# A helical minibinder against the cyclin N-terminal domain of Cyclin-F

Target, the cyclin N-terminal domain of human Cyclin-F: QASQAVSKQQVFSVQKGLNDTMRYILIDWLVEVATMKDFTSLCLHLTVECVDRYLRRRLVPRYRLQLLGIACMVICTRFISKEILTIREAVWLTDNTYKYEDLVRMMGEIVSALEGKI

Starting binder, 77 residues: MMSLKDAEAQFEEYKADPNVSSKAVHQLIKALIARHAASNDTKERGAVVNLAADVFVEFQKFFTEQDVFRASDKLLL

Backbone model:
């Protein structure tokens, strides 16, 4: 069980051009968002877990990493938090790097990729 | 119950129709949610979710964020 945890938990096995430094930069930003929105540590934990599960299954180009992170948070706040992160708010938090359409499509990609249960 | 293939065809028909109604596209989303709930095939369930996202994007003038969230909640089950 423990002997396979690191190799099976290796987030970047299918990735090209992404590394742990970029992941930690994303997580630091997600912490800032969660702090500003007063989201629970559970919500943040589930968001990061969602990001990591997606990264293990699908290739993500560098420019979409922030989109993935915030879309995961939008999904996870619906399950845990009484104060939700809206799609338009998520767009604004990325300084409009992405469009509403990008958020909706990324949400679908996440739900589809994680259809083995959340 | 509408099959995924029929839903895909209906989506293409609606994209080509300048007179498509809000009711028609909402009914398509409801059909996709029903198909998702009835399916035990992980690949089919994922494809249904992806098609639902495409419908929301293409016809976003007919949907609110609440419509998207309600569909998302049902599609995560």
């Amino acid at each position: 069980q423990a002997s396979q945890a690191v190799s099976k938990q290796q987030v970047f096995s299918v990735q090209k051009g992404l590394n742990d430094t970029m992941r930690y930069i994303l997580i630091d930003w997600l912490v800032e968002v969660a702090t500003m929105k007063d989201f629970t540590s559970l919500c943040l934990h589930l968001t990061v877990e969602c990001v990591d599960r997606y990264l293990r299954r699908r290739l993500v180009p560098r420019y979409r990493l922030q989109l993935l992170g915030i879309a995961c948070m939008v999904i996870c706040t619906r399950f845990i938090s009484k104060e939700i992160l809206t799609i338009r708010e998520a767009v604004w938090l990325t300084d409009n790097t992405y469009k509403y359409e990008d958020l909706v499509r990324m949400m679908g990609e996440i739900v589809s990729a994680l259809e083995g249960k959340i | 119950m509408m099959s995924l293939k029929d839903a895909e065809a209906q989506f293409e028909e609606y994209k080509a129709d300048p007179n498509v109604s809000s009711k028609a596209v909402h009914q398509l989303i409801k059909a996709l949610i029903a198909r998702h709930a009835a399916s035990n095939d992980t690949k089919e369930r994922g494809a249904v979710v992806n098609l639902a996202a495409d419908v929301f994007v293409e016809f976003q003038k007919f949907f609110t964020e609440q419509d998207v969230f309600r569909a998302s909640d049902k599609l995560l089950l």

The site centered on the target helix spanning Y100 to S112, where V104, M107, G108 and V111 formed a nonpolar surface beside the charged E101 and R105. Binder helix 3 ran along it toward target E115, in the following loop. Binder helix 4 faced an adjoining region, where target I87 and F79 lay among the arginines R78 and R88.

All effects on binding were estimated from computed structures, and none was tested experimentally. Each variant was made from, and compared with, the best design up to that point, called the reference. Edits always refer to binder residues.

## 1. D54Y + V57Y

With D54Y + V57Y in helix 3, predicted affinity was lower than for the starting design. Binder D54 had formed a salt bridge with target R105, and binder V57 had rested against target E101, V104 and R105. In a different pose, the tyrosines met target G108, E109, V111 and S112 instead, suggesting that the original arrangement could not accommodate both rings.

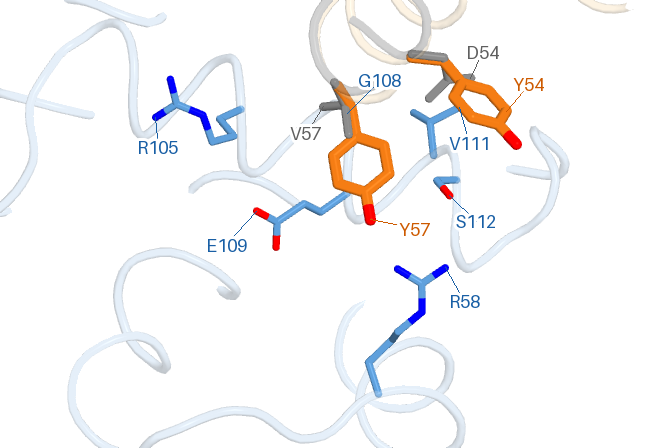
V57Y and D54Y near target R105, G108, E109, V111 and S112, with the old binder overlaid on the new pose, old side chains gray, new ones orange and target residues blue. The close-ups each come from a single predicted structure, whose polar contacts are dashed; some don't hold up in repeat predictions, and the text doesn't count them.

## 2. V49W + V57W + F69E

The variant V49W + V57W + F69E scored far below the reference. Binder V49 had covered target G108 and V111, while binder F69 had nestled among target residues including R78, I87 and M107. No reliable pose emerged. The tryptophans may have crowded helix 3, but their effect could not be separated from that of the glutamate.

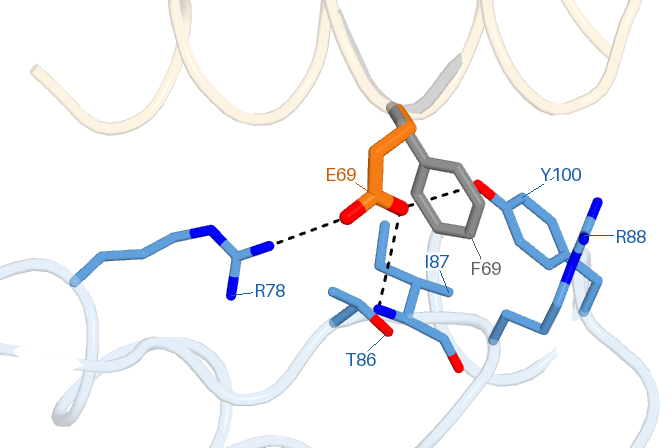
F69E near target R78, T86, I87 and R88, with the old binder overlaid on the new pose.

## 3. G46S + T64I + D73A

G46S + T64I + D73A gave a far poorer predicted binder, whose placement was uncertain. The backbone of binder G46 had hydrogen-bonded to target S112, and binder loop residue T64 had only grazed target Y100. Alanine removed the charge that paired binder D73 with target R78, one plausible cost among the changes.

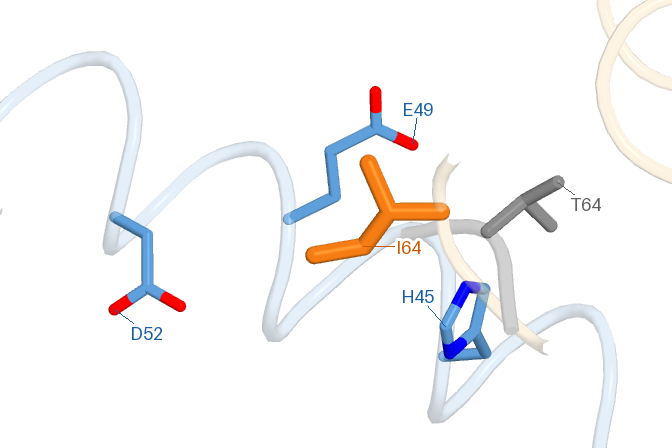
T64I near target H45, E49 and D52, with the old binder superimposed on the new pose.

## 4. E65W + D73Y

Predicted affinity was much lower after E65W + D73Y in helix 4. Binder E65 had hydrogen-bonded to the target backbone at I87 and R88 and formed a salt bridge with the latter. The variant could not be placed with confidence, perhaps because neutral rings had replaced the acids facing target R78 and R88.

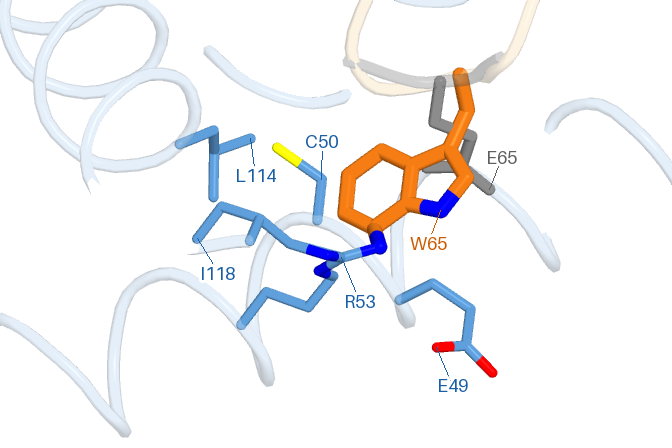
E65W near target E49, C50, R53 and L114, with the old binder overlaid on the new pose.

## 5. H36K + V49N + Q60H

The combination H36K + V49N + Q60H scored far below the reference and yielded no dependable pose. Binder H36, in helix 2, had made no lasting contact. Asparagine introduced a polar group where valine had met target V111, and histidine replaced a loop glutamine hydrogen-bonded to target E101. Either interface change could have contributed.

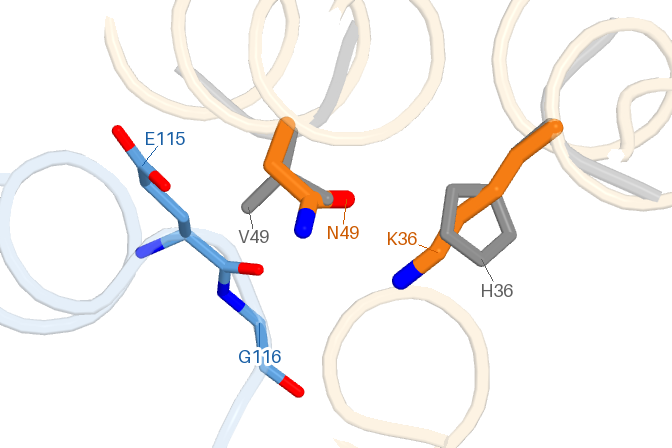
V49N and H36K with target E115 and G116, the old binder superimposed on the new pose.

## 6. G46H + V49Y + F69Q

The variant carrying G46H + V49Y + F69Q was a poorer predicted binder. It added bulk where helix 3 had closely approached target G108, V111 and S112, and removed the ring beside target I87. Crowding was a possible cause, although the pose was too uncertain to reveal new contacts.

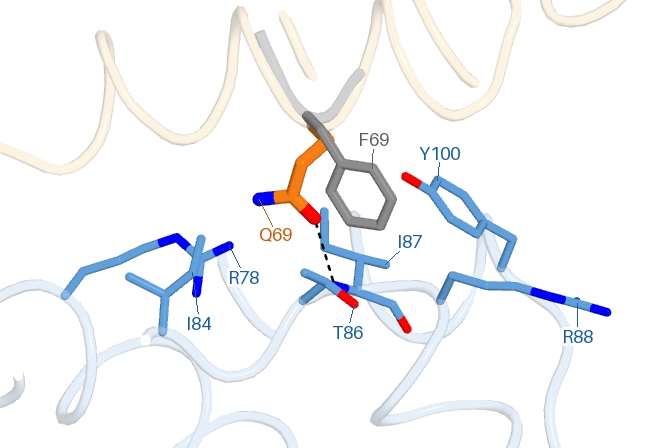
F69Q near target R78, I84, T86 and I87, with the old binder overlaid on the new pose.

## 7. T42S + Q60R + S72F

T42S + Q60R + S72F scored far above the starting design and became the reference. In binder helix 4, S72 had scarcely reached target M107 and V111, whereas phenylalanine packed against both and against target G108. Because glycine has no side chain, it can leave room for a ring on a helix surface.

Binder R60 turned the hydrogen bond with target E101 into a salt bridge and leaned on target Y100, though it approached the likewise positive target R88. Binder S42 kept the contact with target E115, and binder A53 gained one with target V104. Nonpolar burial and charge pairing may both have helped.

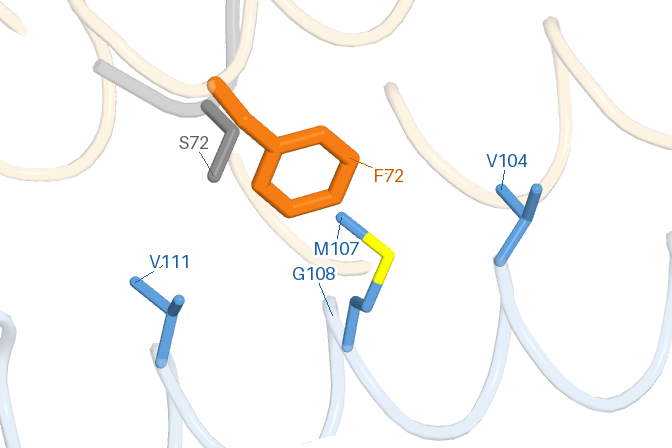
S72F beside target V104, M107, G108 and V111.

## 8. Q10R + T64S

Predicted affinity was essentially unchanged by Q10R + T64S, and the reference stood. Binder position 10, in helix 1, had no steady partner either way, and serine at binder position 64 brushed target Y100 as lightly as threonine had. Binder L76 lost touch with target I118 without evident cost.

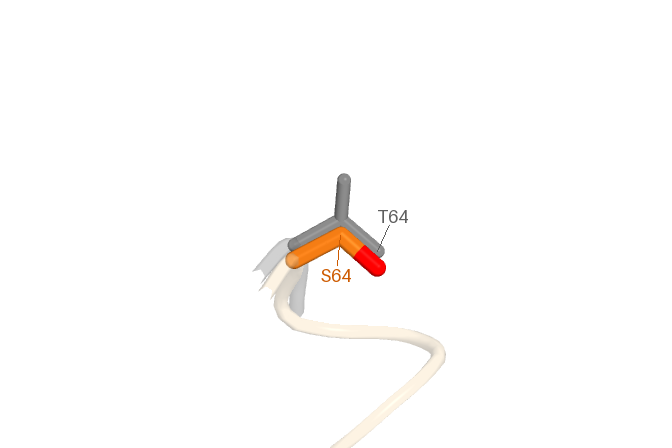
T64S, with no target residue near enough to be drawn.

## 9. D54W + R60W + D73E

A much poorer predicted binder resulted from D54W + R60W + D73E. The replaced residues had formed salt bridges with target R105, E101 and R78, respectively. The tryptophans exchanged charge for bulk, while glutamate kept its charge on a longer side chain. Without a trustworthy pose, the loss could not be traced further.

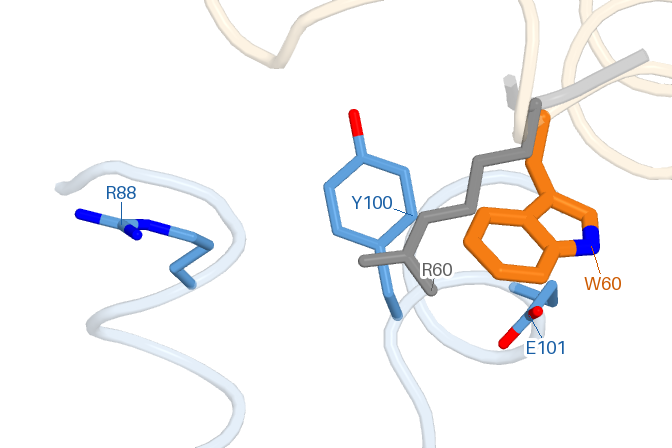
R60W beside target R88, Y100 and E101.

## 10. A53G + F69E

With A53G + F69E, predicted affinity was higher, and both edits entered the reference. Binder E69 gave up the ring's contacts with target V74 and M107 but stayed against target T86 and I87. It also formed a salt bridge with target R78 and a hydrogen bond to the backbone of target I87, polar interactions unavailable to phenylalanine.

Binder G53 retained only a slight contact with target V104. Binder S42 engaged the target loop from E115 to K117, while binder G46 and E65 lost hydrogen bonds to target S112 and I87, respectively. F69E had also appeared in variant 2, so its value probably depended on the accompanying residues.

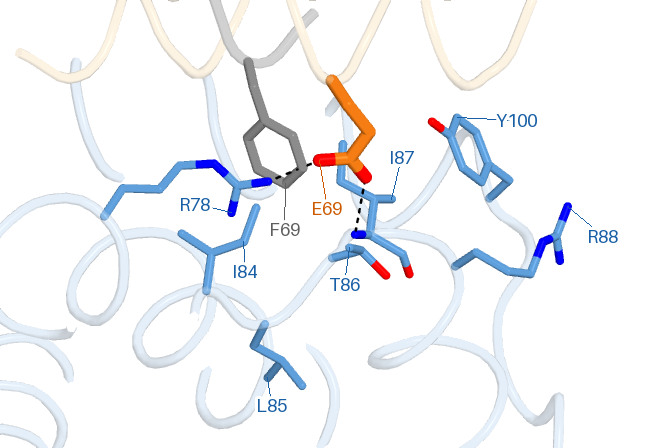
F69E among target R78, I84, T86, I87 and R88.

## 11. N50S + D54Q

The pair N50S + D54Q scored about level with the reference and was not retained. Binder N50 had touched target G108 and S112, whereas serine reached only the glycine. Glutamine lost the salt bridge to target R105, suggesting that this pairing contributed little, as is common for charges exposed to water.

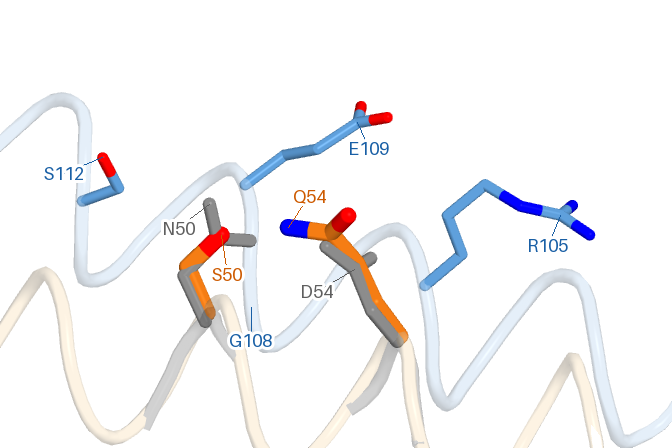
N50S and D54Q with target R105, G108, E109 and S112.

## 12. A24D + F72L

A24D + F72L probably made a poorer predicted binder. Binder position 24, in helix 2, had no regular contact before or after. Binder F72 had by now spanned target I87, V104 and M107, but leucine met only the methionine. Reduced nonpolar coverage could account for a decline.

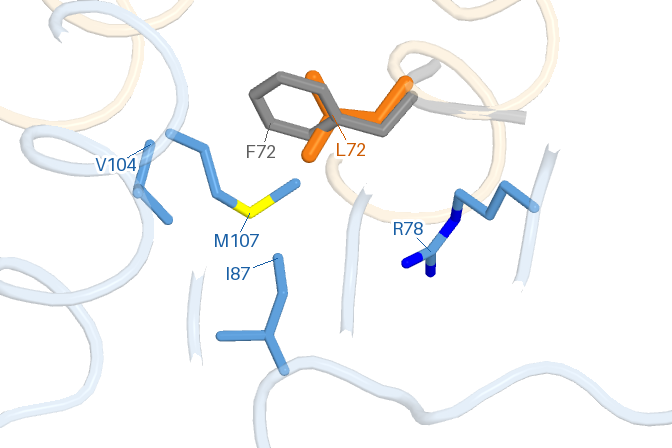
F72L beside target R78, I87, V104 and M107.

## 13. N50I + D73H + L77Q

After N50I + D73H + L77Q, predicted affinity was far lower. Isoleucine preserved the contacts with target G108 and S112, and the binder's terminal residue lost only a glancing contact with target F79. Histidine, however, gave up the salt bridge to target R78, and binder S42 let go of the target loop. These latter losses seemed the likelier causes.

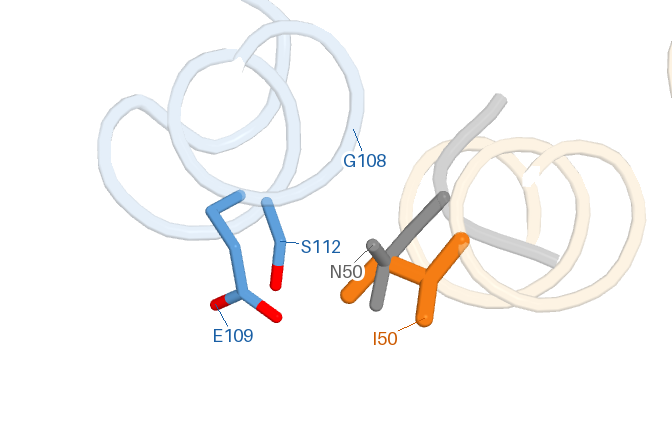
N50I beside target G108, E109 and S112.

## 14. K43Y + E69V

The variant K43Y + E69V scored far below the reference. Binder K43 had shared a backbone hydrogen bond with target E115, which disappeared with tyrosine. Valine still touched target R78 and I87 but could not reproduce glutamate's polar bonds. The pose shifted and binder S42 left target G116 and K117, so losses on both helices may have mattered.

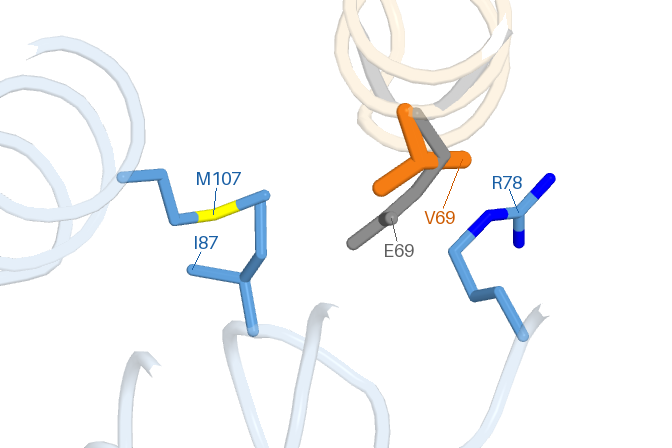
E69V near target R78, I87 and M107, with the old binder overlaid on the new pose.

## 15. D54E + E65W + V68M

D54E + E65W + V68M produced a poorer predicted binder. Binder E54 maintained the salt bridge with target R105, and binder M68 reached target V104 as well as Y100. Tryptophan lay against target R88 and Y100 but could not pair with the arginine's charge. The added packing apparently did not make up for that loss.

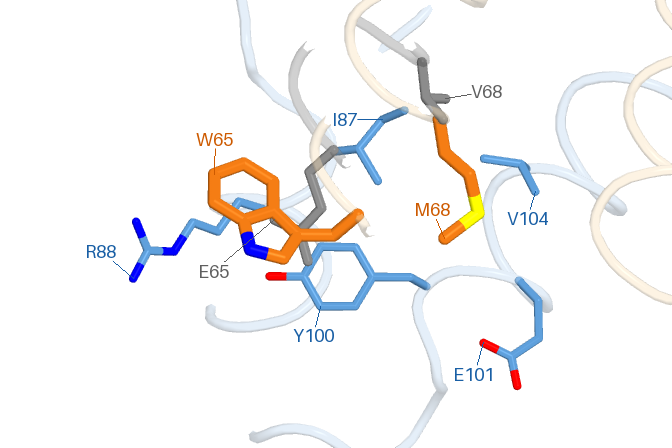
V68M and E65W with target I87, R88, Y100 and V104.

## 16. N50M + D54N + L76F

Predicted affinity stayed about the same with N50M + D54N + L76F, leaving the reference in place. Methionine kept the contacts with target G108 and S112, while binder N54 only grazed target R105. Binder F76 added target F79, M107 and V111 to leucine's partners, target I75 and R78. The contacts did not explain why this broader packing brought no net gain.

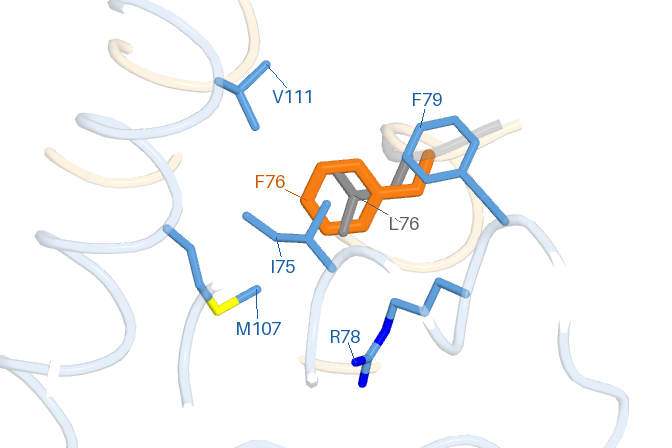
L76F among target I75, R78, F79, M107 and V111.

## 17. V57K + E65Q

V57K + E65Q scored far below the reference. Lysine formed a salt bridge with target D102 but abandoned valine's contact with target V104. Glutamine hydrogen-bonded to target R88 in place of the former salt bridge. The new polar contacts seemed poor substitutes, though neither edit was examined alone.

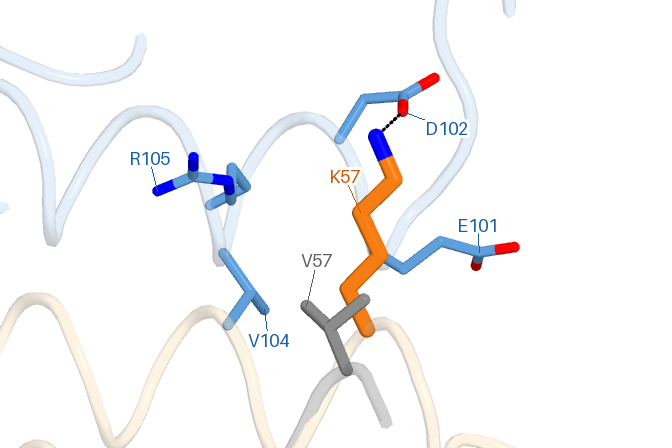
V57K beside target E101, D102, V104 and R105.

## 18. A47E + D54N

The variant A47E + D54N was a slightly better predicted binder and became the reference. Binder A47, in helix 3, had lacked a steady partner, whereas the longer glutamate hydrogen-bonded to target S112. Asparagine again gave up the salt bridge with target R105. Since D54N had accompanied no change in variant 16, the new hydrogen bond was a plausible but unproven source of the gain.

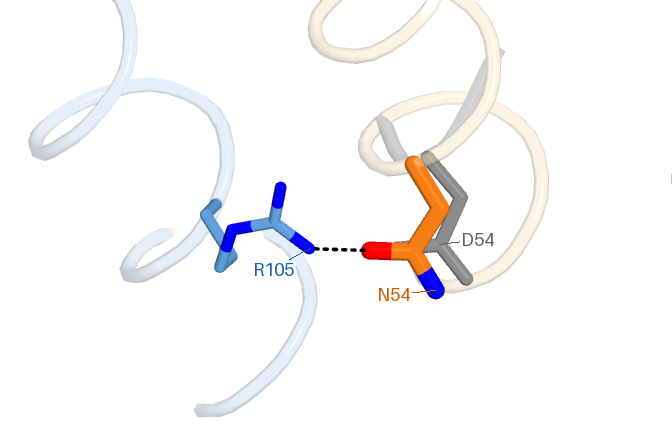
D54N beside target R105.

## What the target favored

The best design carried T42S + A47E + A53G + D54N + Q60R + F69E + S72F. It scored far above the start and had a confidently modeled interface.

Final binder: MMSLKDAEAQFEEYKADPNVSSKAVHQLIKALIARHAASNDSKERGEVVNLAGNVFVEFRKFFTEQDVERAFDKLLL

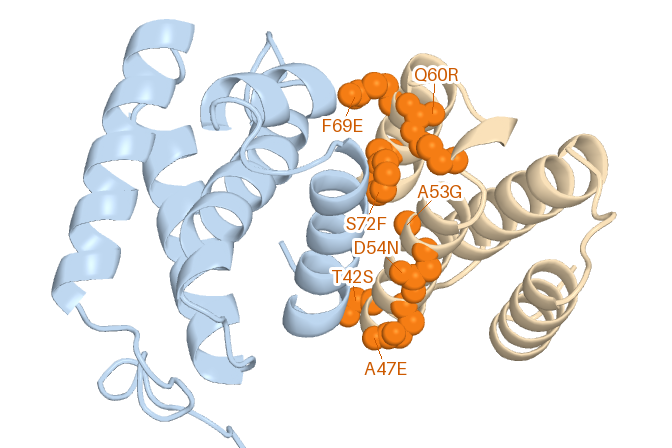
The whole final complex, with the target pale blue, the binder pale orange and side chains that differ from the start as orange spheres.

On binder helix 4, the predictions favored acids beside an aromatic anchor. Binder E65 paired with target R88, binder E69 and D73 paired with target R78, and binder F72 covered target I87, V104 and M107. Nonpolar residues at binder positions 68 and 76 completed this face.

On helix 3, they favored compact valines at binder positions 49 and 57, against target V111 and V104. Polar contacts held the ends: binder S42 and K43 at the backbone of target E115, binder E47 at target S112, and binder loop residue R60 at target E101. Binder position 50 accepted serine or methionine, and position 54 did not need a charge.

The predictions argued against bulky or polar replacements for the binder's valines at 49 and 57, larger residues at 46, and removal of the acids facing the target arginines. Every variant that altered binder D73 scored far below its reference. Because edits always came in groups, these preferences remained inferences from the series as a whole.